The target is acyl carrier protein.

Target sequence: MNREQIFALICAHLADELEVNPGAIRESTRFKEDLEADSLDLYTLVQELEDNCAVKISDEQAAKILTVGEAVEFVLANSAHVDRSQQPPARTSQGSDPE

Starting minibinder: QSSAFRRVIERVRRIVRRLLFLAGDDPDARRKAKRKARRIARRLFRSARLSPYTDEWIDRLIDELIEEA

The two are predicted to dock like this:
Amino acid sequence: MNREQIFALICAHLADELEVNPGAIRESTRFKEDLEADSLDLYTLVQELEDNCAVKISDEQAAKILTVGEAVEFVLANSAHVDRSQQPPARTSQGSDPE
Amino acid sequence: QSSAFRRVIERVRRIVRRLLFLAGDDPDARRKAKRKARRIARRLFRSARLSPYTDEWIDRLIDELIEEA
Repeated sequence: MNREQIFALICAHLADELEVNPGAIRESTRFKEDLEADSLDLYTLVQELEDNCAVKISDEQAAKILTVGEAVEFVLANSAHVDRSQQPPARTSQGSDPE
Repeated sequence: QSSAFRRVIERVRRIVRRLLFLAGDDPDARRKAKRKARRIARRLFRSARLSPYTDEWIDRLIDELIEEA
């Protein structure tokens, strides 16, 4: 999955679960402060990401994911590694985030 | 029962337990947790290609797991 696909997945999940306009969601959007997501909403988002993006997200890692963009970045950094060790050793995604 | 079925059931049990823990005793939060558990279970059964199980059967399974927890 690429950045746009991950972002679209998150937006679709949030729109369906929270009744928000997906077109209004940005990477800077905060789950709690901007979308009023509660602990149940955040837990199910984490489950959706684990299932669709082949990542594992510990409770500690989930606690550090406060914005949509942080969720996207986490999946990019971890999905590529989990998705079968096919990452080249000298990849740009290793060093930072596309913006 | 297949090993995929057993894996999905085990995953669903863990999810139900966690959602109920997060919901606590608030009836509205527990209702929300039940709705979310049903949605996730339906997705997990479909992703595992366990198609003989209807959404109504899966919802009943969730109701039983919540009562059991």

Nothing here is measured: all structures and effects on binding are computed predictions.

## Mutant 1: K32A

After K32A, the binder likely binds far more loosely. In the starting design, K32 on helix 2 forms salt bridges with target D38 and D41 and rests against target L40. Alanine has neither the charge nor the reach for this, which may be why the mutant cannot be placed reliably on the target. The starting design remains the current lead.

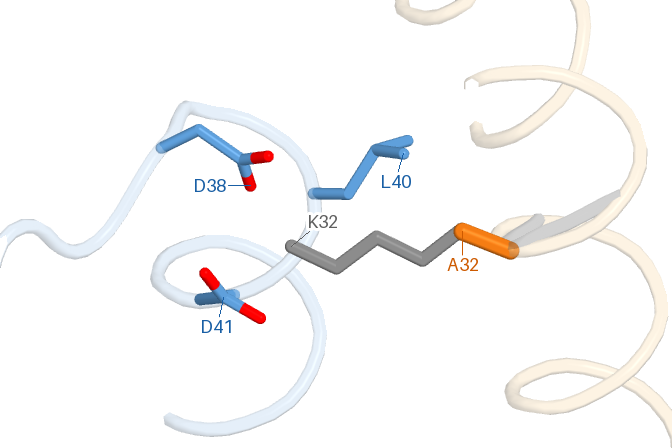
K32A overlaid on the earlier pose, with the old side chain in gray, the new one in orange and target D38, L40 and D41 in blue. Each close-up shows one of several predicted models, with close polar atoms joined by dashes; a bond that most other predictions lack is treated as absent in the text.

## Mutant 2: K36H

For the K36H mutant, predicted binding is much weaker than that of the current lead. K36, on binder helix 2, pairs with target E17 and D41 while lying against L40, D41 and T44. Histidine still touches L40 and T44 and hydrogen-bonds to D41 and T44, but the salt bridges are gone. A mostly neutral ring seems a poor substitute between these acids.

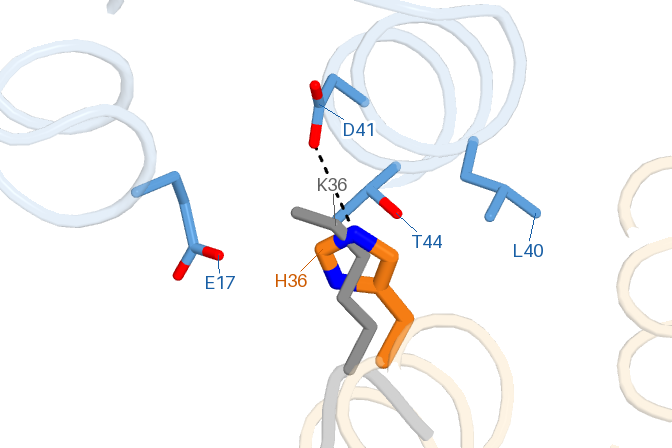
K36H with target E17, L40, D41 and T44.

## Mutant 3: R39K

With the current lead as the baseline, R39K raises predicted affinity for the target. At this helix 2 position, arginine and lysine both form salt bridges with target D16 and E17 and lean on E17, so the contacts do not explain the gain. R39K is carried forward.

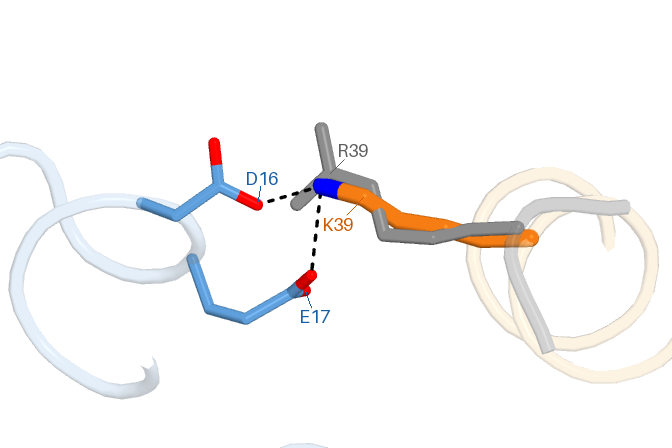
R39K with target D16 and E17.

## Mutant 4: K36S

Following K36S, modelled affinity decreases sharply relative to the current lead. Serine only grazes target E17 and T44, giving up the lysine's salt bridges to E17 and D41 and the hydrogen bond it makes to T44 in this lead. Binder L22 gains contact with target L40, but that apparently cannot make up for a short, uncharged residue here.

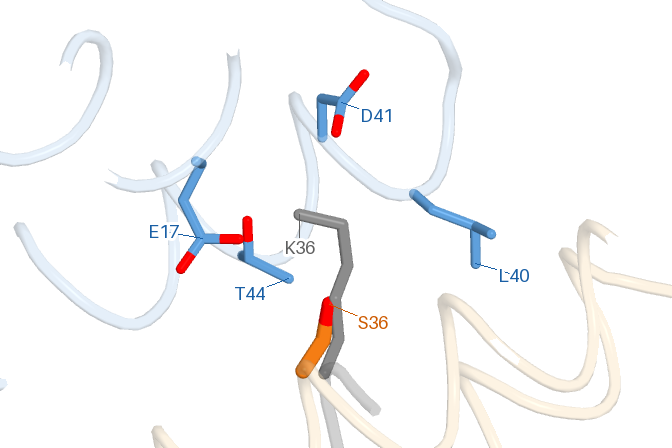
K36S with target E17, L40, D41 and T44.

## Mutant 5: K36W

Following K36W, the complex shows severely impaired binding in the prediction. Tryptophan spreads over target H13, E17, T44 and E48 but forms no salt bridge. Elsewhere, binder L22 picks up target L40, while binder R11 loses its hydrogen bond to target Q47 and binder I40 leaves target T44. The bulky ring probably shifts the interface as well as removing a useful charge.

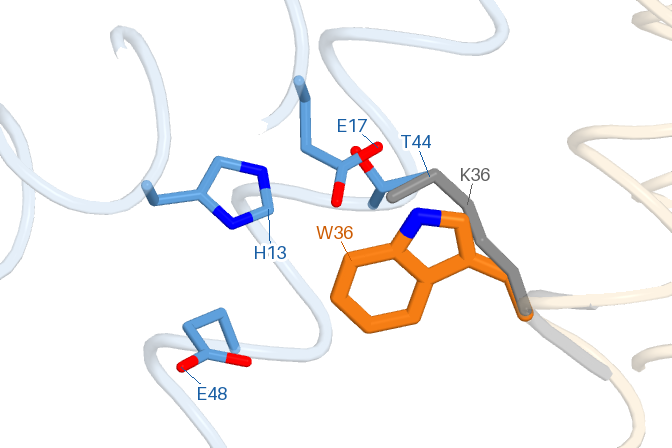
K36W, with the old binder overlaid on the new pose, beside target H13, E17, T44 and E48.

## Mutant 6: R18L

After R18L, the binder is expected to bind much more loosely. R18, on helix 1, lies against target Y43 and forms a salt bridge with target D59. With leucine, no dependable bound arrangement emerges. Leucine could in principle cover an aromatic ring but cannot pair with aspartate, so the lost charge is a plausible cause.

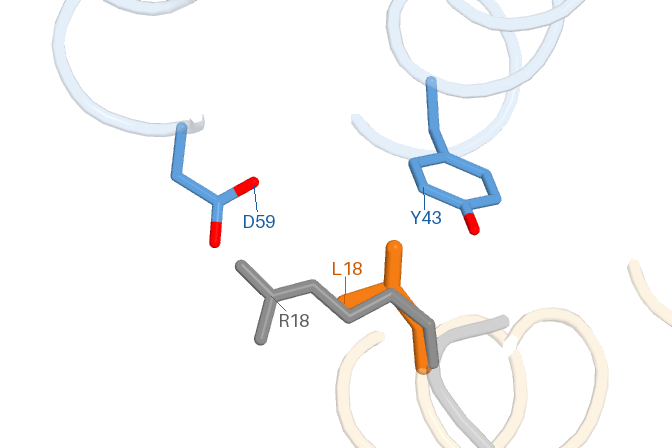
R18L overlaid on the earlier pose, with target Y43 and D59.

## Mutant 7: A33D

The A33D mutant's computed binding is far weaker than that of the current lead. A33, on binder helix 2, sits against target L40, and with aspartate there the binder's placement becomes uncertain. A carboxylate is probably costly to press against leucine, especially on so acidic a surface.

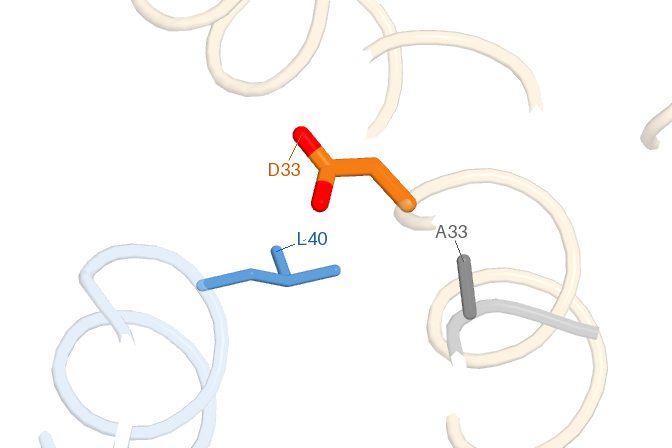
A33D with target L40.

## Mutant 8: K32Q

Against the current lead, K32Q greatly lowers predicted affinity. Glutamine keeps much of the lysine's length and can donate hydrogen bonds, yet it yields no trustworthy complex. Taken with K32A, this suggests that the binder needs a positive charge beside target D38 and D41, and that polarity alone is not enough.

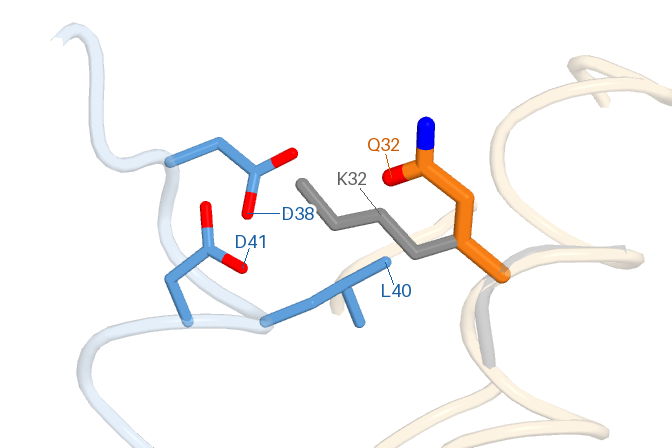
K32Q overlaid on the earlier pose, with target D38, L40 and D41.

## Mutant 9: K36R

Predicted affinity following K36R falls steeply from that of the current lead. Arginine keeps the salt bridges to target E17 and D41 and adds a hydrogen bond to the E17 backbone. However, it no longer lies against target L40 and D41 or hydrogen-bonds to T44, and binder I15 loses contact with target Y43. Charge alone appears insufficient, with the slimmer lysine fitting this site better.

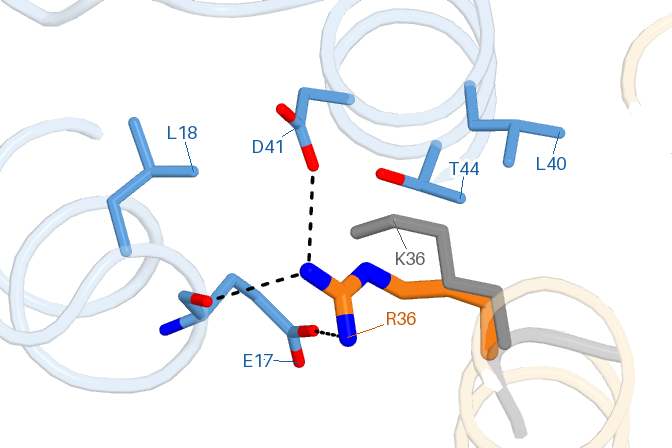
K36R with target E17, L18, L40, D41 and T44.

## Mutant 10: I15L

Following I15L, the modelled complex shows impaired binding. Either isomer touches target Y43 from helix 1, but in the mutant binder R11 loses its salt bridge to target E50 and binder I40 loses contact with target Q47. Moving the branch point of the side chain may change how the helices settle on the target. I15 stays.

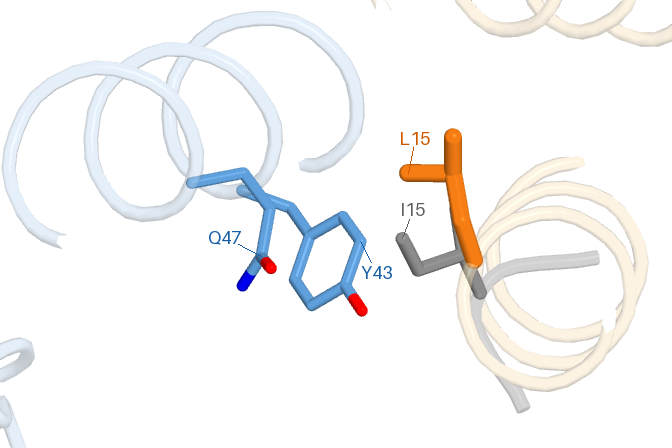
I15L with target Y43 and Q47.

## Mutant 11: R18K

After R18K, the binder is predicted to bind tighter. Lysine keeps both the packing against target Y43 and the salt bridge to target D59, consistent with the need for charge suggested by R18L. Why it outdoes arginine is not evident from the contacts. R18K joins R39K in the current lead.

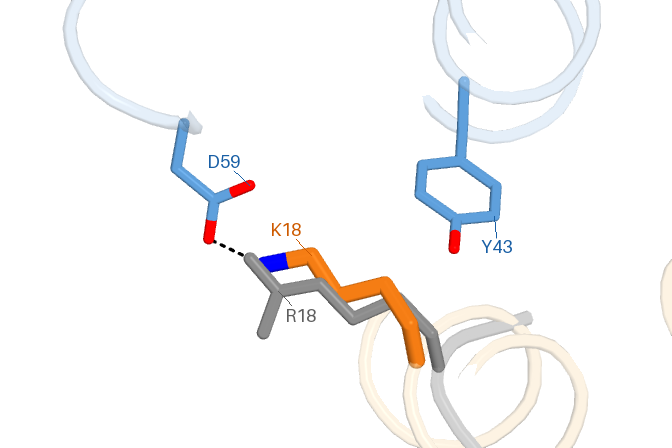
R18K with target Y43 and D59.

## Mutant 12: E64R

For the E64R mutant, predicted binding is on par with that of the current lead. The position is on binder helix 3, where neither residue makes lasting contact with the target. Extra positive charge away from the interface seems to offer little, even against an acidic protein, and the mutation is not kept.

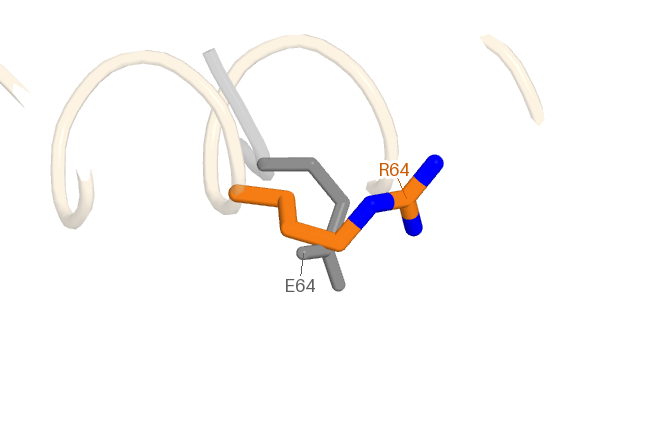
E64R, with no target residue near enough to draw.

## Mutant 13: A29L

Relative to the current lead, A29L keeps computed affinity at baseline. A29, on binder helix 2, only brushes target L40, whereas leucine packs against it. The added contact may be redundant, since binder K32, A33 and K36 already cover that side chain. A29 stays.

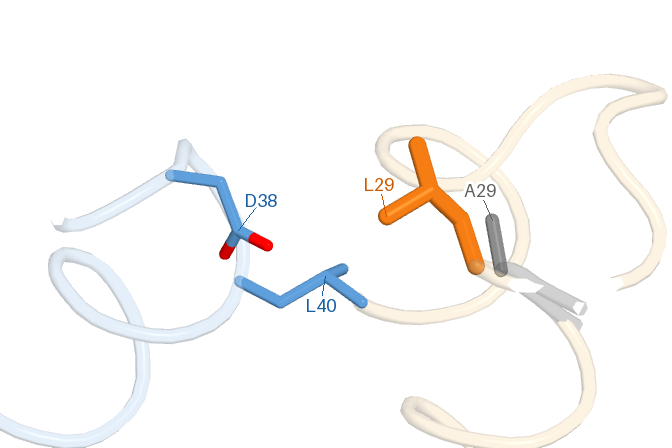
A29L with target D38 and L40.

## Mutant 14: I40M

Following I40M, predicted affinity is maintained at about the level of the current lead. Methionine on binder helix 2 rests against target T44 and Q47, just as isoleucine does. The site appears to accept either hydrophobic shape, and the mutation is not carried forward.

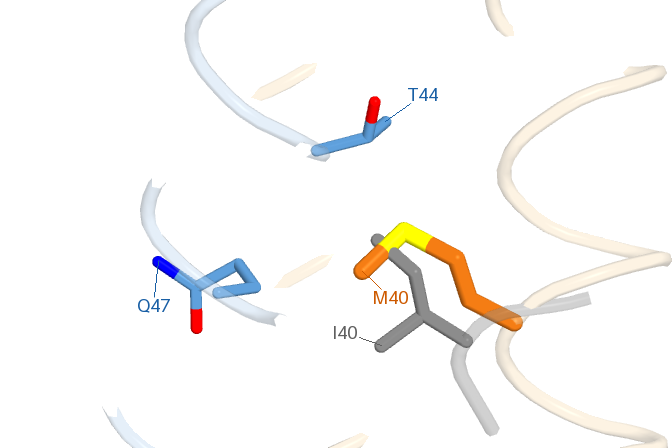
I40M with target T44 and Q47.

## Mutant 15: A33E

Following A33E, the complex shows greatly impaired predicted binding. As with aspartate, replacing the alanine that meets target L40 leaves the binder without a well-defined position. A longer acid does not help, which suggests that negative charge, added bulk or both are unwelcome here.

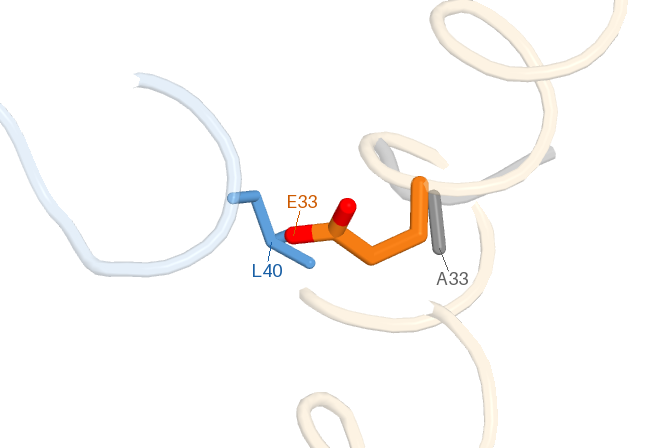
A33E overlaid on the earlier pose, with target L40.

## Mutant 16: K39Y

After K39Y, the binder is expected to bind more loosely. Tyrosine gives up the salt bridges to target D16 and E17 and only skims E17. Binder K36 also loses its packing against target T44, and binder R43 its salt bridge to target D51. This acidic patch seems to prefer a cation to an aromatic ring, and K39 stays.

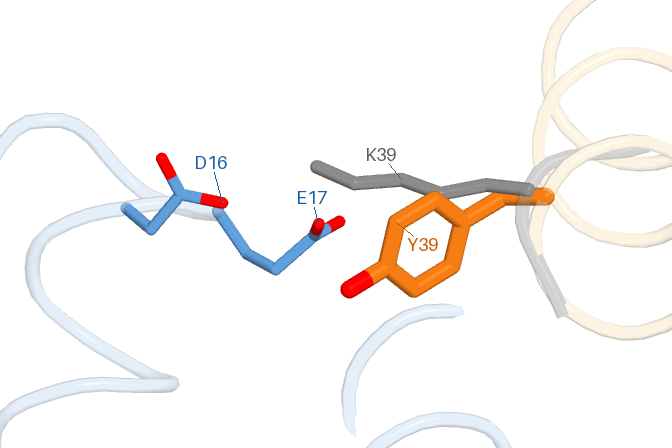
K39Y with target D16 and E17.

## Final design

The best design carries R18K and R39K and is predicted to bind better than the start, with a confidently modelled interface.

Final sequence: QSSAFRRVIERVRRIVRKLLFLAGDDPDARRKAKRKARKIARRLFRSARLSPYTDEWIDRLIDELIEEA

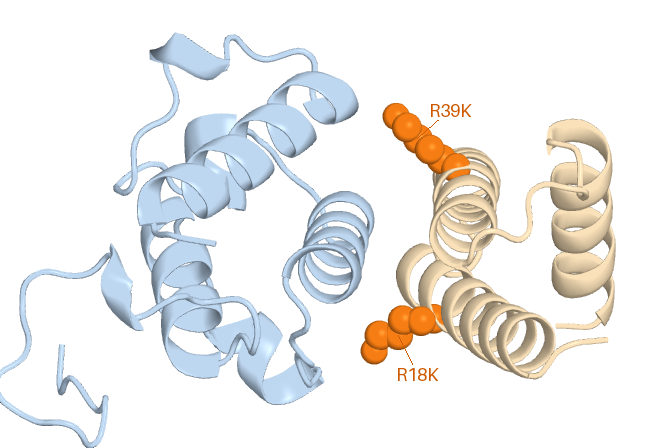
The whole final complex, with the target in pale blue, the binder in pale orange and the R18K and R39K side chains as orange spheres.

## What the target wants

The predictions favor a binder that sets positive side chains against the target's acids while covering target L40 and Y43. On binder helix 2, K32 pairs with target D38 and D41, K36 with E17 and D41, and K39 with D16 and E17. Lysine is the best residue tried at each. Neutral replacements carry a large predicted cost at 32 and 36, and tyrosine a smaller one at 39. At 36, even arginine does far worse.

On binder helix 1, position 18 favors a cation that can lie against target Y43 and reach D59, again lysine over arginine. Binder I15, L19 and L22 also cover Y43, with isoleucine preferred to leucine at 15. Binder R11 forms salt bridges with target E50 and D51, and binder R43 with target E48 and D51. These arginines, like L19 and L22, are never mutated, so their importance is inferred from the structure alone.

The predictions favor keeping the small binder A33 against target L40 and avoiding acids there, while binder position 40 accepts isoleucine or methionine. Neither leucine at 29 nor arginine at 64 brings a predicted gain. Positive charge appears to help where it meets a target acid directly, on a side chain that fits the site.